User: The target is a BrnT family toxin from Desulfovibrionaceae: MRFAWDEDKNTSNFYKHGLWLEDAWAVFQGPMTIRVDDRRDYGETRYVALGCLENTIVFLAYALRDGAVRVISMRRANKAERKIYEAEAQV

The starting nanobody is: QVKLEESGGGLVQAGGSLRLSCAASGRTSEIFLMGWFRQTPGKERELVAAIFIGNGIAHYADSVKGRFTISRDNAKSTVYLQMNSLKPEDTAVYYCAAYVVPSKKDYWGPGTQVTVSS

Folding the sequences together gives this model.
Amino acid sequence: MRFAWDEDKNTSNFYKHGLWLEDAWAVFQGPMTIRVDDRRDYGETRYVALGCLENTIVFLAYALRDGAVRVISMRRANKAERKIYEAEAQV
Amino acid sequence: QVKLEESGGGLVQAGGSLRLSCAASGRTSEIFLMGWFRQTPGKERELVAAIFIGNGIAHYADSVKGRFTISRDNAKSTVYLQMNSLKPEDTAVYYCAAYVVPSKKDYWGPGTQVTVSS
Repeated sequence: MRFAWDEDKNTSNFYKHGLWLEDAWAVFQGPMTIRVDDRRDYGETRYVALGCLENTIVFLAYALRDGAVRVISMRRANKAERKIYEAEAQV
Repeated sequence: QVKLEESGGGLVQAGGSLRLSCAASGRTSEIFLMGWFRQTPGKERELVAAIFIGNGIAHYADSVKGRFTISRDNAKSTVYLQMNSLKPEDTAVYYCAAYVVPSKKDYWGPGTQVTVSS
């Protein structure tokens, strides 16, 4: 099992959000709220999650594909998302 | 640097259950992700289940959802795969795998045979 990302998406994620996808592995070290992203038929199962990266609450999108966890995007959570995380994520 | 050993495989009738274990030794504090893959002759290994060691979140292949459960015991550096309602198509060699950070290396066990008779 591997943890991967698309390098072009990694660069664009940093340009857009100031965060590198390659750092997303650290989010999985702590509490997360996760749900299946069923807003579209992506041809794969996608997940959206709220978690924590270095004391910052983040929104993370990822997929499970070809025996790998593939990171799609990561950004800082907005105010509403932080409230959800603080209410639902457990220690 | 990490060594994995599977146990618990064997022969079982359809509808039966087995529990696989994978014990990790060595530099186990670096293990980020553990999981189970399976392989039938002539096919590539496919993911069955995975668990993040840090927070216990688990993911499953669609073909096993609701029948298989992965779990961890971090004190023993061990993961388990509880396999219920087994079908002949679950027959395969099951491999334990671990992914470590920061080195980003995969480690694999030697595999254990699971055979489900009809």

Expert: Nothing here is measured; all structures and effects on binding are a model's predictions.

User: The first trial is F32T in the binder's CDR1, where F32 rests against target F3, W25 and F28. What happens?

Expert: The substitution is expected to reduce affinity, so the starting design remains the baseline. No reliable pose emerges, but threonine is probably too small and polar for that aromatic patch.

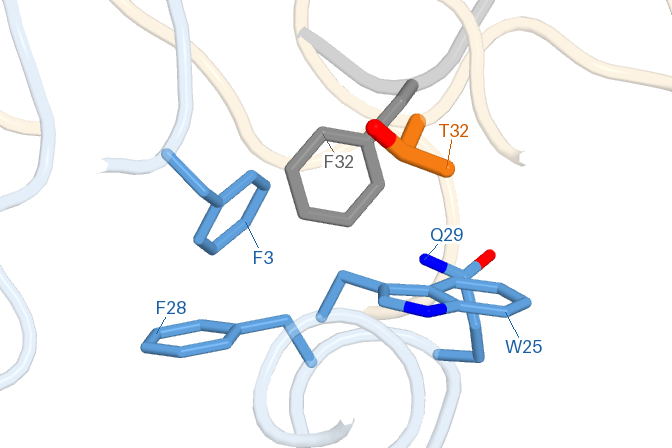
F32T near target F3, W25 and F28, with the old side chain gray, the new one orange and target residues blue. Here and below, any dashes link polar atoms that lie close in one sampled model; the description keeps to bonds found in a majority of the models.

User: What about F32W, facing the same three target rings?

Expert: This is expected to reduce affinity sharply and is discarded. The binder cannot be placed with confidence; tryptophan may be too bulky for the available space.

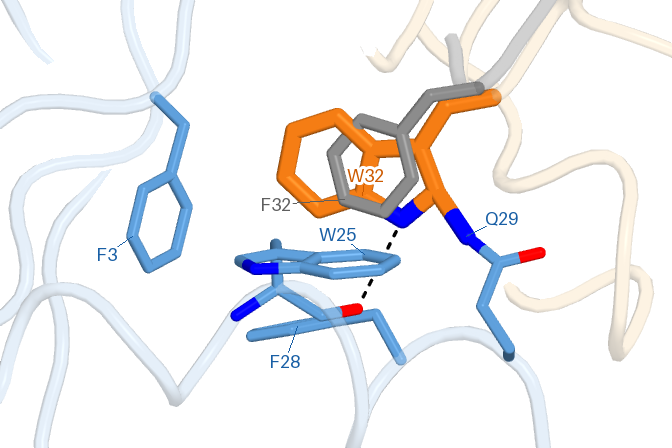
F32W beside target F3, W25, F28 and Q29.

User: In CDR3, binder D106 lies against target R2. How does D106E fare?

Expert: A large reduction in affinity is expected, so D106 stays. The pose is uncertain, leaving it unexplained why a longer side chain with the same charge costs so much.

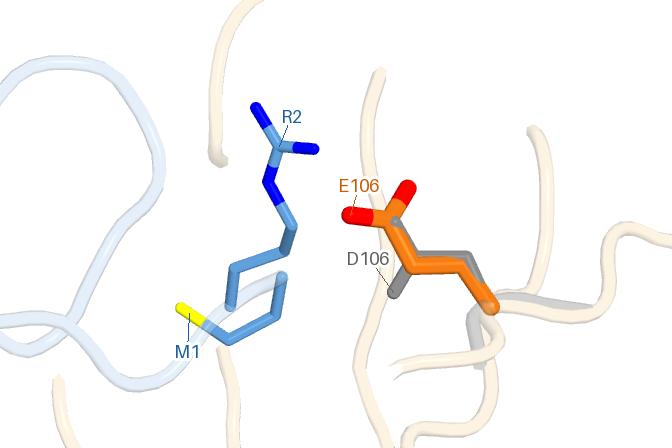
D106E laid onto the earlier design's pose, near target M1 and R2.

User: Binder G54, in CDR2, only grazes target F28 and Q29. What does G54K do?

Expert: It is expected to enhance affinity and joins the baseline. K54 packs against target Q29, which binder F32 now also reaches. Lysine's long chain likely supplies contact surface that glycine lacks.

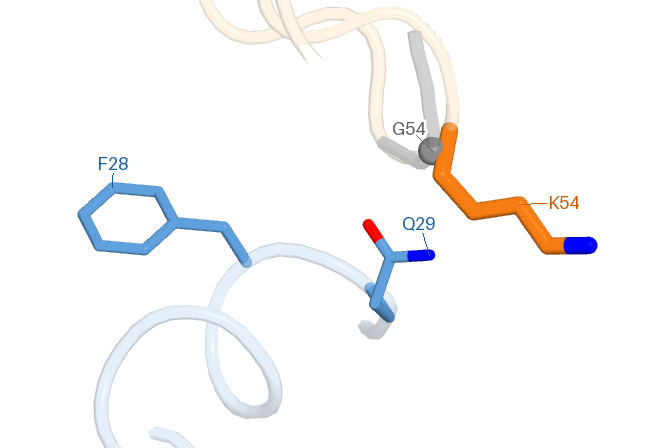
G54K with target F28 and Q29.

User: And F52Y in CDR2, where binder F52 sits against target F3, F28 and V69?

Expert: Tyrosine is expected to reduce affinity, so F52 is kept. The binder adopts a different pose, with Y52 touching target W20, D23, L53 and E54 and hydrogen bonding to D23. The added hydroxyl may be poorly tolerated in the original nonpolar site.

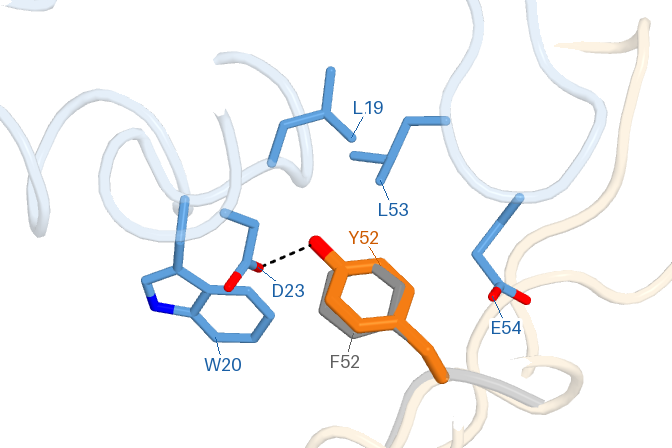
F52Y near target W20, D23, L53 and E54, with the old binder laid onto the new pose.

User: The next trial pairs E30S with K54G. Binder E30, in CDR1, has no consistent target contact, while K54 meets target Q29. What is predicted?

Expert: Together they are expected to reduce affinity greatly, and neither is retained. S30 makes no lasting contact, and G54 only brushes target F28 and Q29. Binder F32 also loses target Q29, and binder L47 loses target L64. Undoing the favorable lysine probably explains part of the drop; the share due to E30S is unclear.

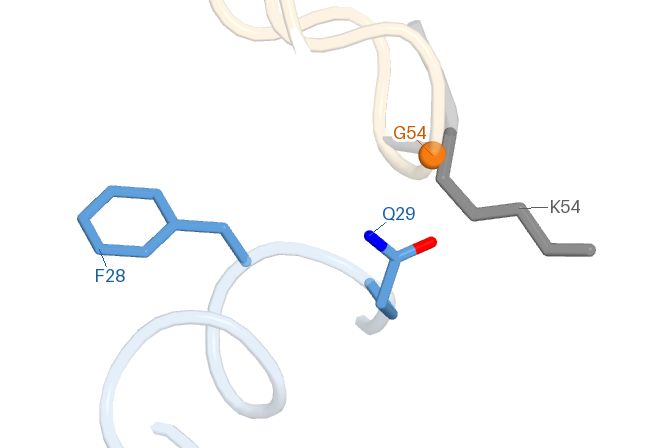
K54G beside target F28 and Q29.

User: In CDR3, binder Y99 contacts target M1, R2 and F3, while binder K104 just reaches target W5. What about Y99E with K104R?

Expert: The pair is expected to enhance affinity, and both enter the baseline. E99 lies along target R2 and hydrogen bonds to the F3 backbone. R104 packs against target W5 and W25 and hydrogen bonds to the E22 backbone. Binder L47 also gains target G67. Glutamate plausibly suits the positive R2, and arginine's flat end suits tryptophan rings, but neither substitution can be credited alone.

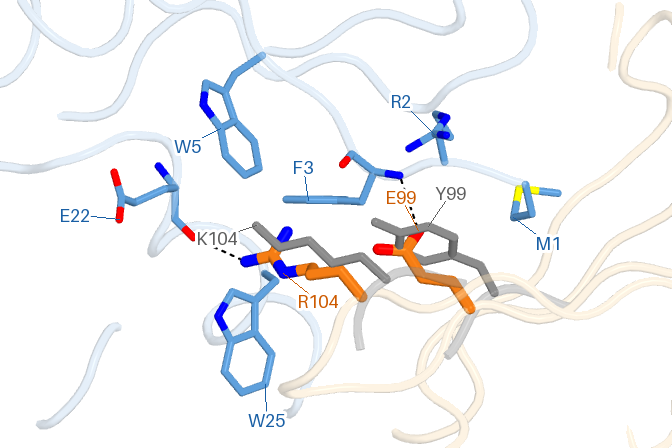
Y99E and K104R with target R2, F3, W5, E22 and W25.

User: Binder L33, in CDR1, touches target M1. How does L33P compare?

Expert: Affinity is expected to be much reduced, so L33 stays. P33 still touches target M1, but binder F37 loses that residue, binder F52 loses target V69, and binder E99 loses its bond to the target F3 backbone. Proline restricts the backbone and lacks an amide hydrogen, so it may distort the surrounding binding surface.

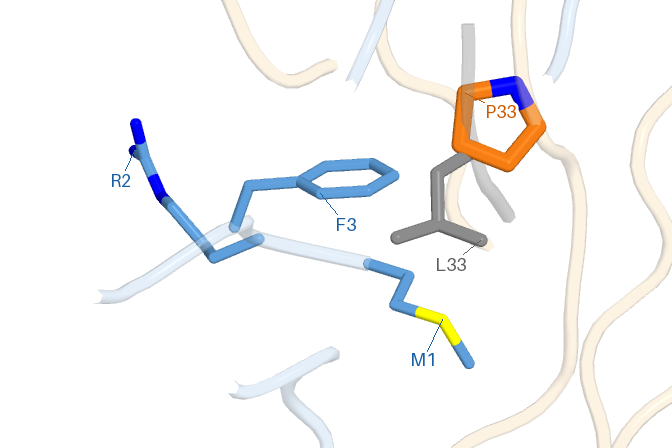
L33P near target M1, R2 and F3.

User: What about E99W with V101I? Binder E99 contacts target R2 and the F3 backbone, and binder V101, also in CDR3, leans on target W25.

Expert: This combination is expected to reduce affinity severely and is dropped. There is no dependable pose. Replacing glutamate with a bulky ring could sacrifice its hydrogen bond, though the two substitutions' effects cannot be separated.

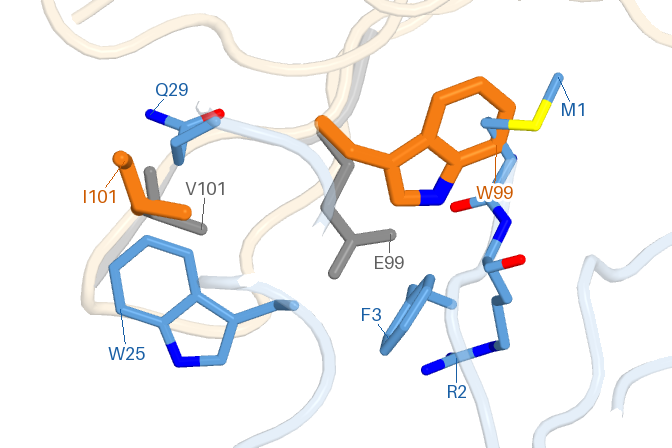
E99W and V101I laid onto the earlier design's pose, near target R2, F3 and W25.

User: Binder H59, in CDR2, nestles against target Y47, Y62 and L64 and hydrogen bonds to Y62. What follows from H59W?

Expert: A steep reduction in affinity is expected, leaving the baseline unchanged. The pose shifts, putting W59 against target M1, L64 and G67. Binder F37 loses target M1, binder R104 loses target W5, and the bond from binder E99 to the target F3 backbone disappears. The larger ring probably cannot fit where histidine does.

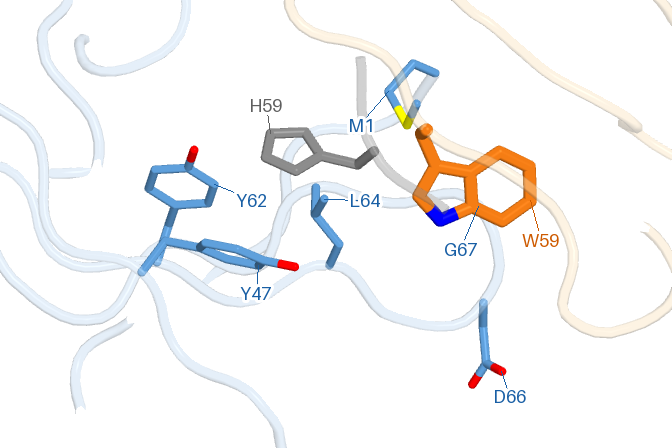
H59W with target M1, Y47, Y62, L64 and G67.

User: Returning to binder V101, against target W25, what does V101D do?

Expert: Aspartate is expected to reduce affinity strongly and is not kept. The binder's placement is uncertain, but holding a negative charge against a tryptophan ring, away from water, is likely costly.

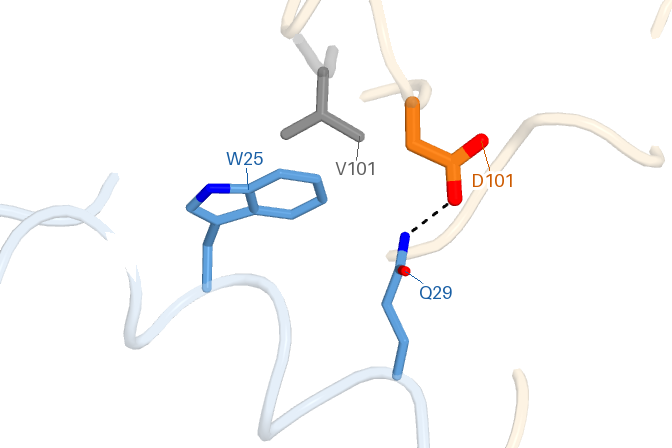
V101D near target W25 and Q29.

User: And V101S, at that same contact with target W25?

Expert: It is expected to reduce affinity, though less than aspartate, so valine remains. S101 still touches target W25, but presumably offers too little nonpolar surface.

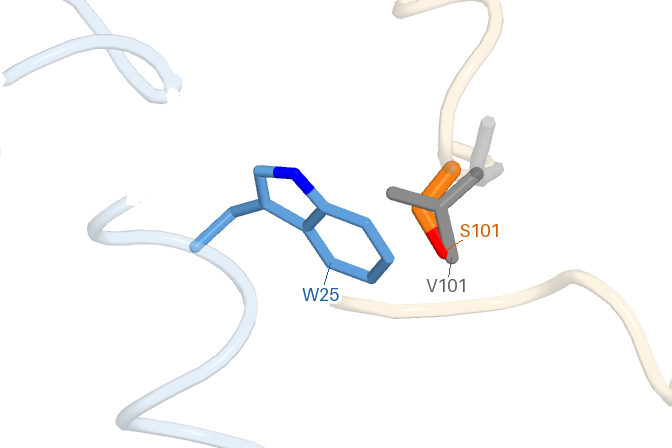
V101S beside target W25.

User: In the baseline, binder F32 contacts target F3, W25, F28 and Q29. How does F32L fare?

Expert: Predicted affinity is essentially unchanged, and the baseline keeps F32. L32 retains target F3 and W25 while giving up F28 and Q29. Alongside threonine and tryptophan, this suggests the position needs a moderately sized hydrophobic group, which need not be aromatic.

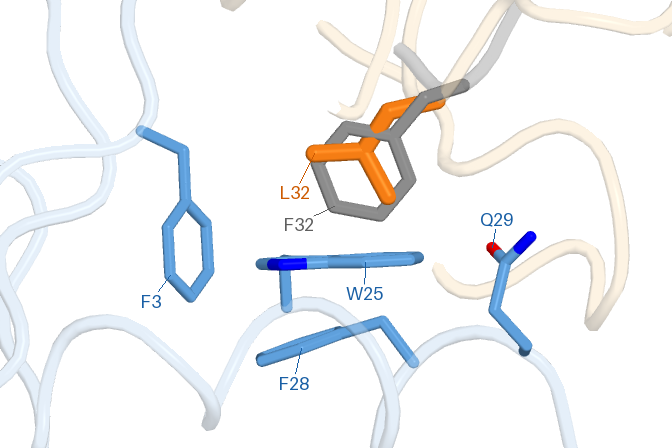
F32L with target F3, W25, F28 and Q29.

User: What about V101F, replacing the binder valine that rests on target W25?

Expert: Phenylalanine is expected to enhance affinity and is carried forward. F101 keeps target W25 and also reaches F3 and W5. Its ring likely covers this aromatic cluster more fully, consistent with the poorer predictions for small, polar serine and charged aspartate.

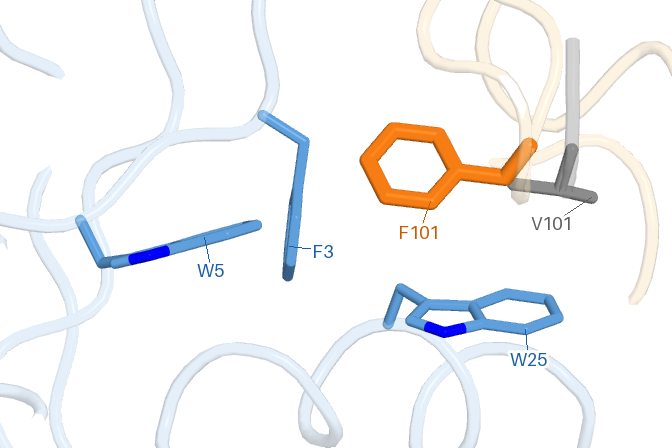
V101F among target F3, W5 and W25.

User: Binder I31, in CDR1, has no persistent contact with the target. What does I31L do?

Expert: Enhanced affinity is expected, so L31 joins the baseline. It has no stable target contact either, and a salt bridge between binder D106 and target R2 is lost. The contacts do not explain this gain.

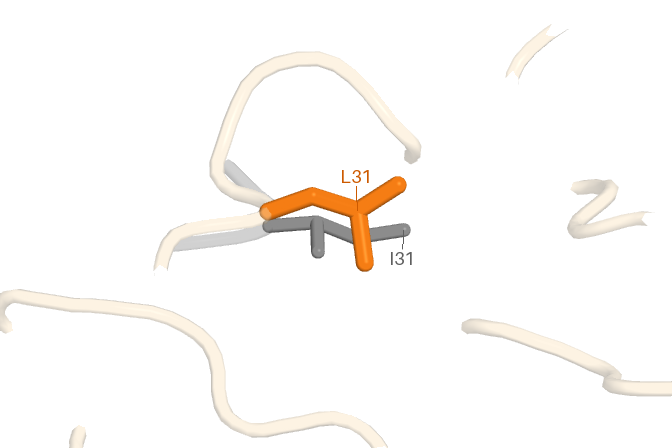
I31L, with no target residue close enough to be drawn.

User: What happens with H59R, given binder H59's packing against target Y47, Y62 and L64 and its hydrogen bond to Y62?

Expert: Arginine is expected to reduce affinity greatly, so H59 stays. No trustworthy pose is found. As with tryptophan, a larger side chain may be unable to reproduce histidine's compact fit and hydrogen bond.

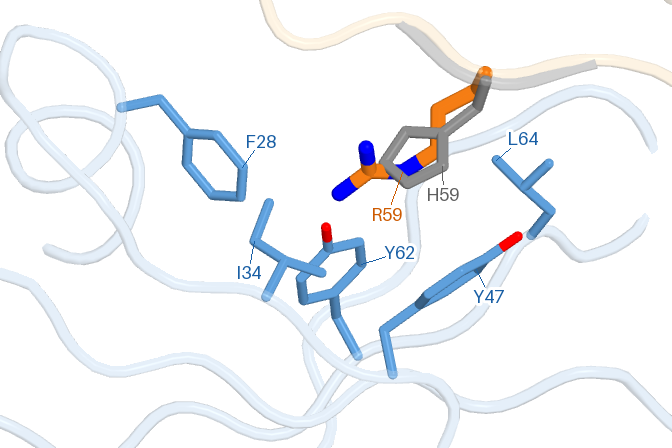
H59R laid onto the earlier design's pose, near target Y47, Y62 and L64.

User: Which design is best overall?

Expert: The one carrying I31L, G54K, Y99E, V101F and K104R, which together are expected to enhance affinity greatly over the start. Its interface is predicted with confidence, and its sequence is: QVKLEESGGGLVQAGGSLRLSCAASGRTSELFLMGWFRQTPGKERELVAAIFIKNGIAHYADSVKGRFTISRDNAKSTVYLQMNSLKPEDTAVYYCAAEVFPSRKDYWGPGTQVTVSS

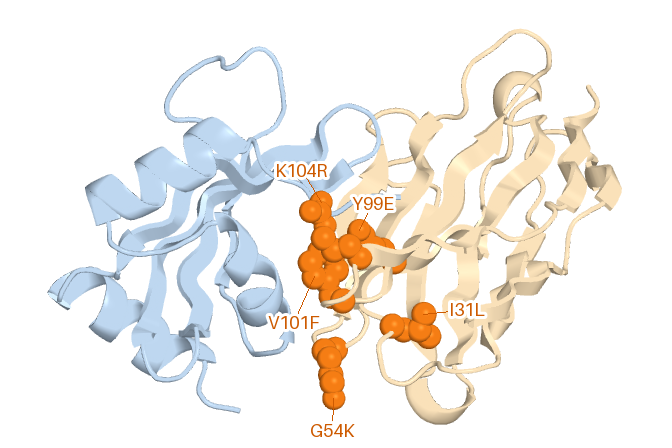
The final complex, with the target pale blue, the binder pale orange and side chains that differ from the start as orange spheres.

User: What does this target want from a binder?

Expert: The predictions favor hydrophobic cover for target F3, W5, W25 and F28, supplied by phenylalanine or leucine at binder position 32 and phenylalanine at 52 and 101. Binder L33, F37 and A50 gather around target M1.

Around that core, they favor precisely placed polar groups: binder H59 bonding to target Y62, binder N55 bonding to the backbone of target F28 and G30, and binder K54 against target Q29. Binder E99 and R104 are favored as a pair, both bonding to the target F3 backbone in the final design. Leucine at binder position 31 and aspartate at 106 are preferred for unclear reasons.

On the binder, the predictions argue against threonine or tryptophan at 32, proline at 33, tyrosine at 52, glycine at 54, tryptophan or arginine at 59, serine or aspartate at 101, and glutamate at 106.